Interviewer: The target is the COX assembly mitochondrial protein from Chytridiomycetes, possibly only one domain of it.
Target sequence: MSALKQPPAPAVAASSEDSTLPPYFPLKLRKCAQVADTFFACFEKESFPNGDPAVGRKAVATCAEPLAAYKACMEKFVGPRAERR
Starting binder sequence: QNNAGLSKAERAAKRRRDLRQGMKLIGQMIKNAENLLNILQVELADDESPDTRAKLAEAQTMLDRLKRMFARGIAVDQAFHLIAKMQRVLRQLQ

The predicted pose of the binder on its target:
Amino acid sequence: MSALKQPPAPAVAASSEDSTLPPYFPLKLRKCAQVADTFFACFEKESFPNGDPAVGRKAVATCAEPLAAYKACMEKFVGPRAERR
Amino acid sequence: QNNAGLSKAERAAKRRRDLRQGMKLIGQMIKNAENLLNILQVELADDESPDTRAKLAEAQTMLDRLKRMFARGIAVDQAFHLIAKMQRVLRQLQ
């Protein structure tokens, strides 16, 4: 009886969840202030109310590039510890 | 077959799904803003500046209003606008 069956690697691909707001939004570390402020300004501009219930998701999508930069910077430091005085 | 392939009921269902997704994002943003406000309350506990105290109180008032709007399920786009204003106040504290 041979049971040499290896499960494949984790099947969960990073789908469009990268386009959602991270759990630390809108925190801004000093080391990430420039990219954070760029994203915050974009999001504030694009979240203008217009009667469209999708305005928030569209703002996240429109600001995807600065959001990615914000996440990339913040995730270097927000990981296992968040030491503040 | 005829046109769009979406009935009037199907278009309404799509709009309700968009509403539900918008409310989910708002709920996430409220939770994140509450978490940040809690952090700022601790970080700025030694800052006795009246301007700082007033901005923290203003942010708390906006958060309480957002929670009320969210619980009642009212206009999603107006809630996003109030969140954007609260984020501006929080940015001034950072």
Both the structures and the effect of each sequence change discussed here are inferred from a structure prediction model, not measured. The first step is N32→V, in the binder's helix 1. How does it fare?

Designer: It is predicted to be neutral, so the starting design stays the incumbent. The mutation swaps a polar side chain for a greasy one of similar size. Neither version is placed reliably against the target, so there are no contacts to explain the result.

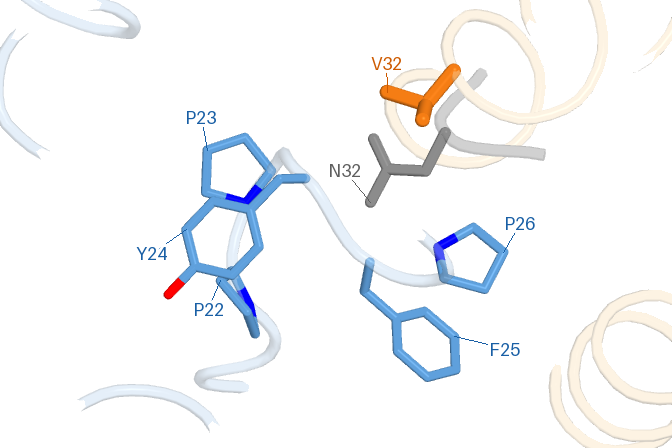
Close-up of N32→V, with the old side chain in gray, the new one in orange and target residues P22, P23, Y24, F25 and P26 in blue. Throughout, dashed lines are the polar contacts of just the one model drawn; the description keeps to bonds found in a majority of the models.

Interviewer: The next step combines Q21→W in helix 1 with V76→A and Q78→V in helix 3. What do the three do together?

Designer: Predicted affinity is essentially unchanged, and none of the three is carried forward. One mutation adds a large aromatic ring, one trims a side chain, and one replaces a polar group with a greasy one. The binder still has no trustworthy placement, so their separate effects can't be read.

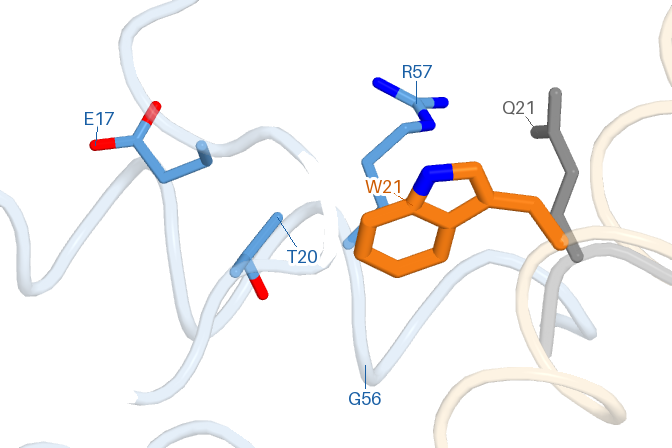
Close-up of Q21→W, with target residues E17, T20, G56 and R57.

Interviewer: Then D18→E, in helix 1. It keeps the negative charge and lengthens the side chain.

Designer: This one is also predicted to be neutral, and the incumbent keeps D18. With the docking still unsettled, the model can't say what either acid touches.

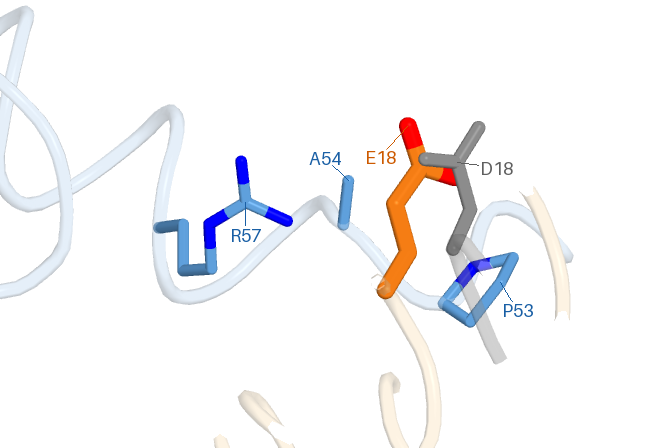
Close-up of D18→E, with target residues P53, A54 and R57.

Interviewer: The following step makes three mutations: L19→S and M29→L in helix 1, plus F80→D in helix 3.

Designer: Together they are expected to hurt, and the incumbent stands. Two of them remove greasy surface, at L19 and F80, which may be the cost. That is only an inference, because no reliable contacts are available and the three are never separated.

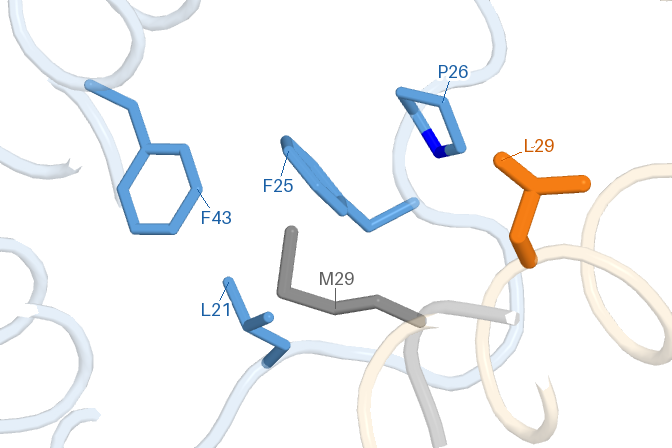
Close-up of M29→L, with target residues L21, F25, P26 and F43.

Interviewer: What about R15→Y, near the start of helix 1?

Designer: It is predicted to be beneficial and becomes the new incumbent. Before it, R15 has no dependable position against the target. Afterwards the binder has a readable pose, with Y15 resting against the target's P53. A likely reason is that an aromatic ring suits a proline surface better than a flexible charged chain does.

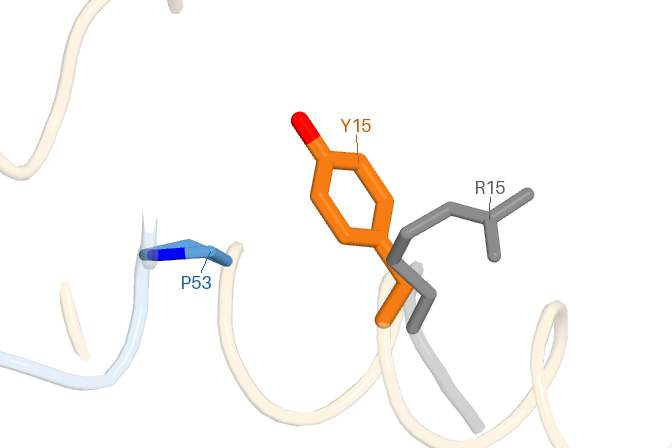
Close-up of R15→Y, with target residue P53.

Interviewer: L19→R is next, one helical turn further along the same helix.

Designer: Predicted affinity is higher, and R19 joins the incumbent. The contacts don't explain why. L19 sits against the target's P53, while R19 only grazes it, and elsewhere the binder's Q87 lets go of the target's F40. On contacts alone, this looks like a loss.

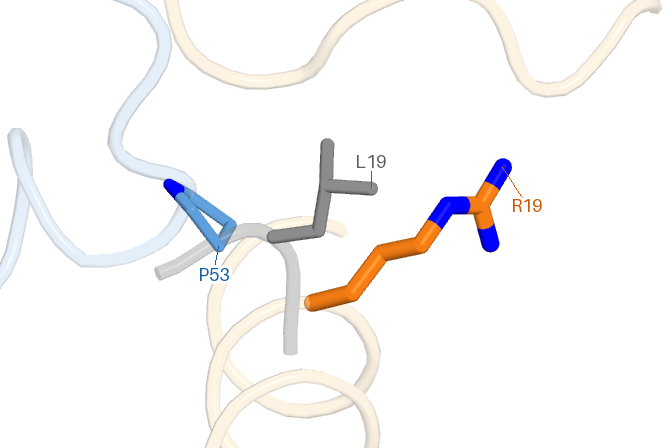
Close-up of L19→R, with target residue P53.

Interviewer: Now helix 3, near the binder's C-terminus: R91→H.

Designer: The model expects this to hurt, so R91 stays. In the incumbent, R91 lies against the target's F40 and forms a salt bridge with its E44. H91 keeps the F40 contact but loses the salt bridge. Other binder residues gain contacts: R19 with P53, Q78 with P49 and Q87 with F40. The lost charge pair is visible, but the contacts don't prove that it causes the drop.

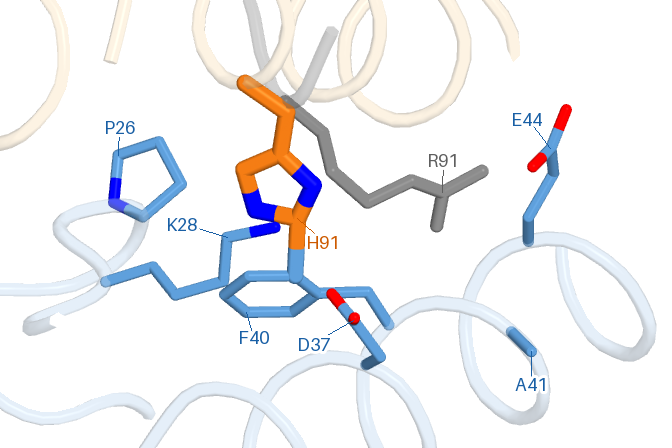
Close-up of R91→H, with target residues P26, K28, D37, F40, A41 and E44.

Interviewer: The same position changes again, this time to lysine, in a step that joins Q1→E, D18→G and R91→K.

Designer: The combination is predicted to be strongly deleterious, and the incumbent is untouched. The reliable pose disappears altogether. Before the step, Q1 touches nothing steadily, D18 lies against the target's P53 and A54 despite the like charge of D52 nearby, and R91 holds F40 and E44. Glycine removes the side chain at 18, which may contribute, but the step can't assign blame to any one mutation.

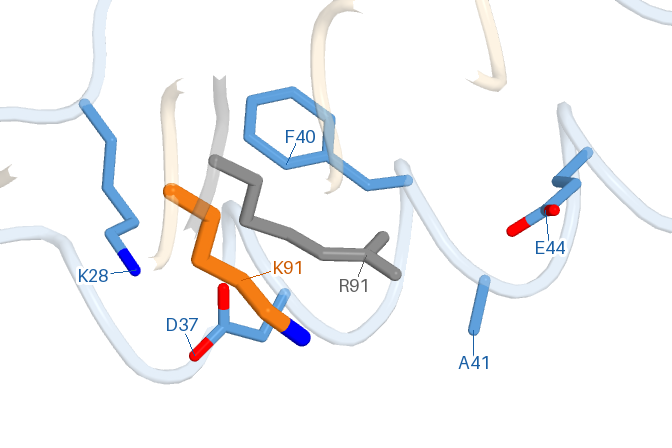
Close-up of R91→K, with target residues K28, D37, F40, A41 and E44.

Interviewer: Back to position 15 in helix 1, with Y15→M. Does another greasy side chain do the job?

Designer: Not as well: predicted affinity is lower, and the incumbent keeps Y15. M15 still rests on the target's P53, and the binder's Q87 and L90 even gain contacts with F40 and P26, though R91 loses its salt bridge with E44. The likely difference is the aromatic ring, which methionine lacks.

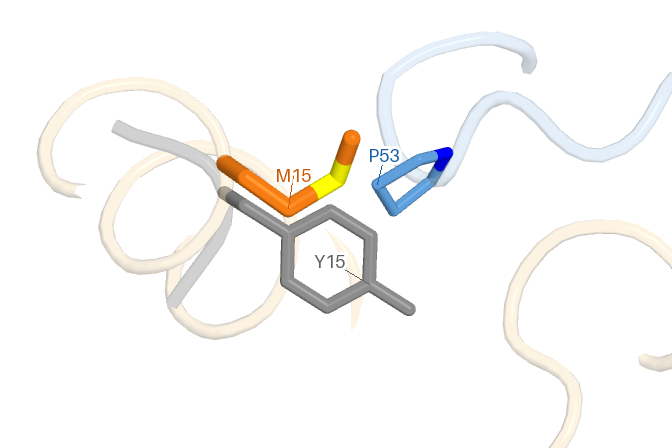
Close-up of Y15→M, with target residue P53.

Interviewer: And R91→A, which cuts the helix 3 side chain down to a single methyl group?

Designer: That is predicted to be beneficial, and A91 enters the incumbent. The salt bridge with the target's E44 goes, yet A91 still touches F40. Nearby, the binder's Q87 now packs against F40 and hydrogen-bonds to its backbone. A small side chain may leave room for this closer fit. The result also shows that losing the salt bridge need not be harmful in itself.

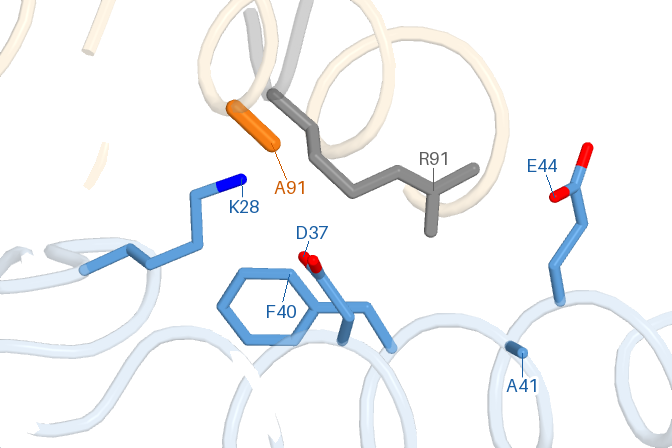
Close-up of R91→A, with target residues K28, D37, F40, A41 and E44.

Interviewer: The next step has three parts: A33→M and I39→R in helix 1, and A75→G in the loop before helix 3.

Designer: As a set they are expected to help, and all three are carried forward. None of the original residues has a steady target contact. M33 now reaches the target's P26, R39 just brushes L27, and G75 still touches nothing. The new greasy contact at M33 is a plausible contributor, but the three are not tested apart here.

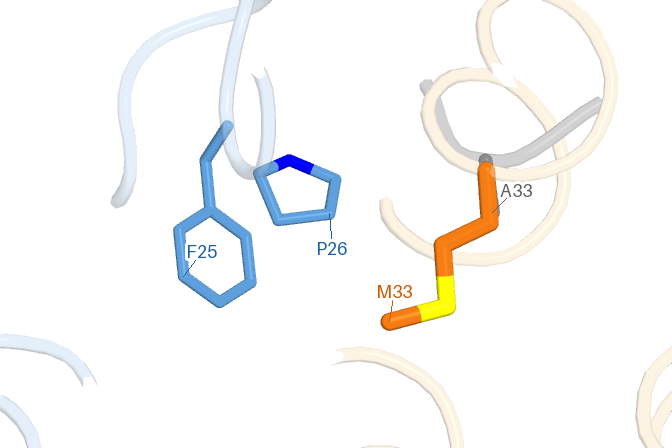
Close-up of A33→M, with target residues F25 and P26.

Interviewer: D18→E returns, now against a binder with a readable pose.

Designer: It is predicted to be neutral again, and D18 remains. Both acids form a salt bridge with the target's R57 and touch A54. The longer E18 gives up the P53 contact but is no longer crowded by D52's like charge. Further along helix 1, N32 loses a hydrogen bond to the backbone of P22 and its packing on P23. Keeping the negative charge beside R57 may be why so little changes.

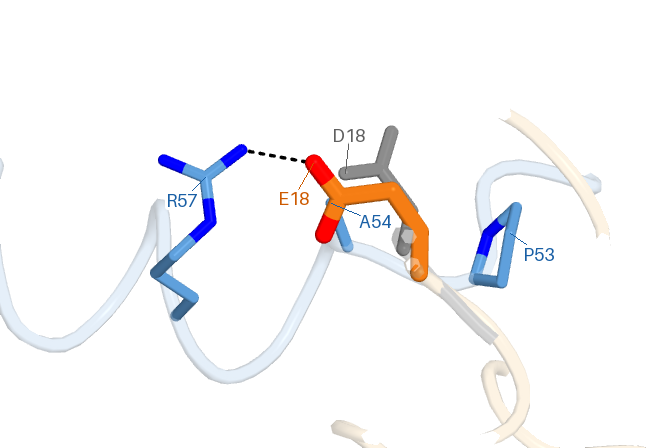
Close-up of D18→E, with target residues P53, A54 and R57.

Interviewer: What does K8→P do, early in helix 1?

Designer: Little: the model rates it neutral, and K8 stays in the incumbent. Neither residue has a steady contact with the target, which fits the flat result. Proline often disturbs helices, but no penalty is predicted here.

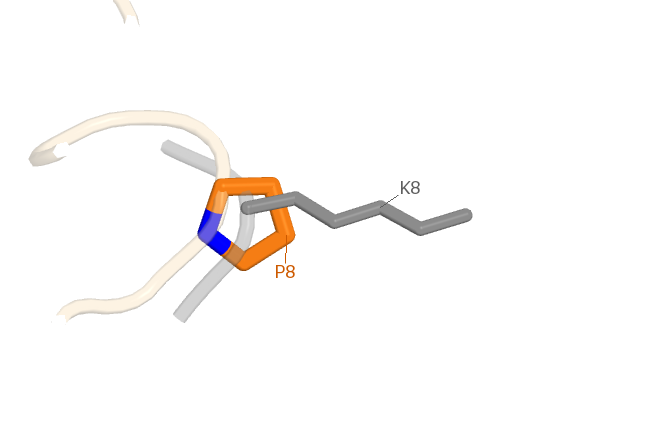
Close-up of K8→P, with no target residue near enough to be drawn.

Interviewer: Then Q87→L, in helix 3.

Designer: Predicted affinity is higher, and L87 is taken into the incumbent. Q87 touches the target's F25, P26 and F40 and hydrogen-bonds to the backbone of F40. L87 gives up that bond and the F40 contact, keeps F25 and P26, and adds F43. A greasy side chain plausibly suits this patch of aromatic rings and proline better than a polar one. The binder's Q21 and L25 also come to rest on R57, while N32 loses P23.

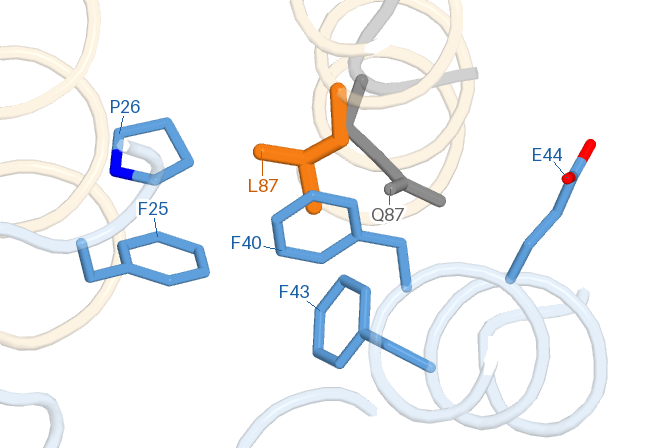
Close-up of Q87→L, with target residues F25, P26, F40, F43 and E44.

Interviewer: Next come two mutations in helix 1, Q21→L and N32→Q.

Designer: The pair is predicted to be beneficial, and both become part of the incumbent. L21 loses Q21's hydrogen bond to the target's R57 but still packs against that residue. N32 bonds to the backbone of F25, whereas the longer Q32 bonds to the backbones of P22, P23 and F25, and keeps its packing on F25. The binder's M29 also gains contact with F25. The extra reach of glutamine is a reasonable explanation, but neither mutation is tested alone in this setting.

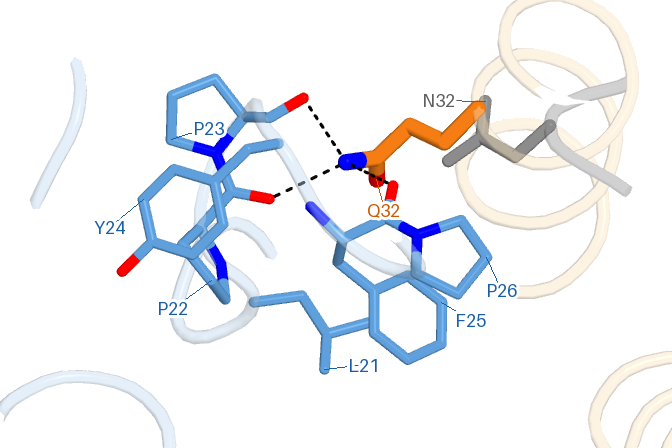
Close-up of N32→Q, with target residues L21, P22, P23, Y24, F25 and P26.

Interviewer: G22→F puts a large ring where helix 1 has no side chain at all.

Designer: It is predicted to be strongly deleterious, so G22 stays. G22 only skims the target's P53 and R57. F22 does pack on P53 and G56, but its neighbors pay: D18 loses A54, R19 loses P53, and K14 ends up near the like-charged R57. L87 gains F40, which doesn't rescue the design. The likely problem is bulk, with the ring disturbing a close approach between helix and target.

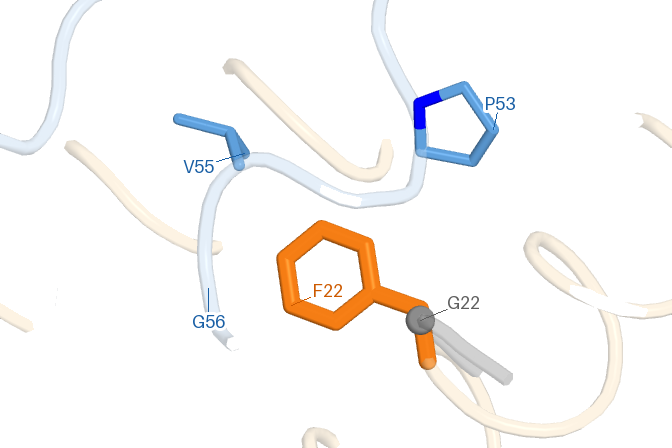
Close-up of G22→F, with target residues P53, V55 and G56.

Interviewer: How does R19→H compare, also in helix 1?

Designer: There is no real change in predicted affinity, and the incumbent keeps R19. In the current pose R19 packs on the target's P53, and H19 makes only slight contact with it. That contact therefore seems to carry little weight.

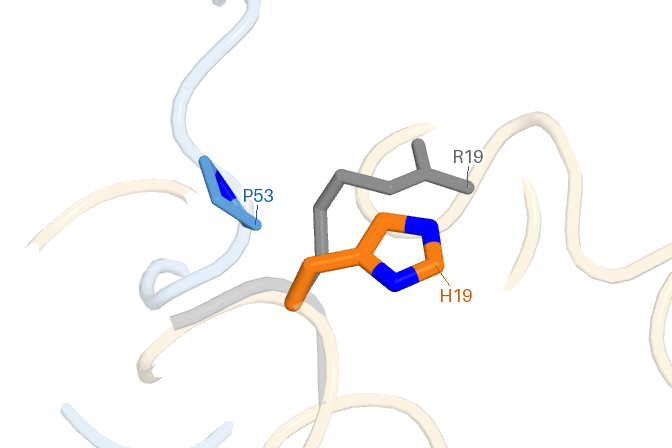
Close-up of R19→H, with target residue P53.

Interviewer: And Q28→M, midway along helix 1?

Designer: Also predicted to be neutral, and not adopted. Neither side chain holds a steady target contact. Nearby, Q32 loses its hydrogen bonds to the backbones of P23 and F25, yet the overall prediction barely moves. The contacts don't explain that tolerance.

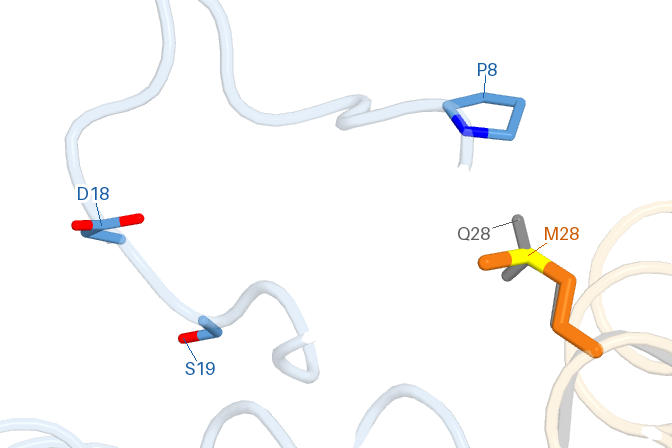
Close-up of Q28→M, with target residues P8, D18 and S19.

Interviewer: What of R39→F, toward the end of helix 1?

Designer: Neutral once more by prediction, so R39 remains. R39 sits near the target's R85, a like charge, and F39 has no steady contact. Removing that mild repulsion without gaining a new contact may simply leave things level.

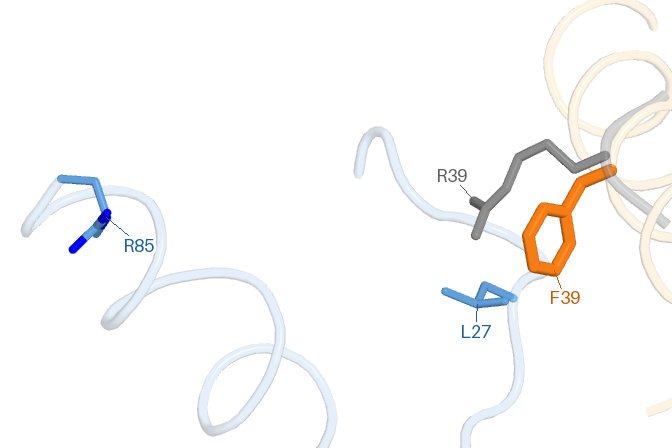
Close-up of R39→F, with target residues L27 and R85.

Interviewer: Which design is the overall best, then?

Designer: The incumbent formed by Q21→L plus N32→Q. Relative to the start it carries R15→Y, L19→R, Q21→L, N32→Q, A33→M, I39→R, A75→G, Q87→L and R91→A. It is predicted to be far better than the starting design, with a confidently placed interface, though whether it really binds is unknown.
Final binder sequence: QNNAGLSKAERAAKYRRDRRLGMKLIGQMIKQMENLLNRLQVELADDESPDTRAKLAEAQTMLDRLKRMFARGIGVDQAFHLIAKMLRVLAQLQ

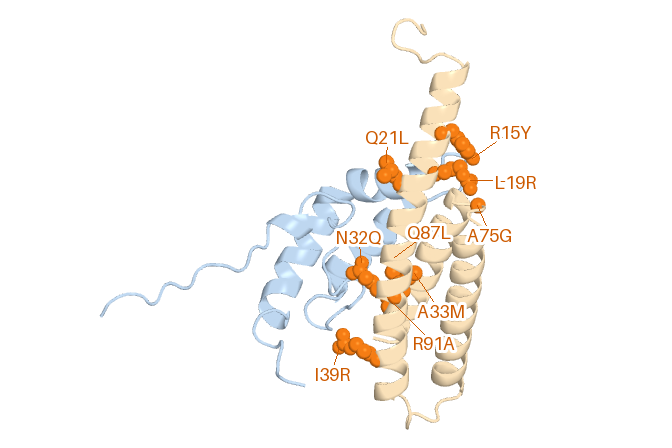
The whole final complex, with the target in pale blue, the binder in pale orange and the side chains that differ from the start as orange spheres.

Interviewer: What does this target want from a binder?

Designer: The predictions favor two helices that cover its proline-rich loops and the greasy helix faces beside them. At position 15, they favor an aromatic ring against the target's P53: tyrosine does better than arginine or methionine. At 87, leucine beats glutamine beside F25, P26 and F43. At 91, alanine is preferred over arginine, and histidine falls below arginine, so a small side chain looks best near F40 and K28.

Polar groups still matter where the target's backbone is exposed. In the final model, Q32 bonds to the backbones of P22, P23 and F25, D77 to those of N50 and G51, and Q94 to those of P26 and K28. At 18, either acid serves beside R57. Glycine there appears only in a combination that fails badly, so its own cost is uncertain. M33 on P26 and L21 on R57 look useful, but each arrives with other mutations.

What to avoid most clearly is bulk at 22, where phenylalanine is predicted to be very costly despite gaining contacts. Polar replacements at 19 and 80 are less clear: serine and aspartate fail there together with a change at 29, yet arginine at 19 helps and histidine matches it. F80 does rest on V55 and G56 in the final model, which is a reason to keep it. Positions 8, 28 and 39 tolerate the changes tried, so they are expected to matter less for binding. The broader lesson is that more contacts don't guarantee a better prediction; the side chain has to fit without disturbing its neighbors.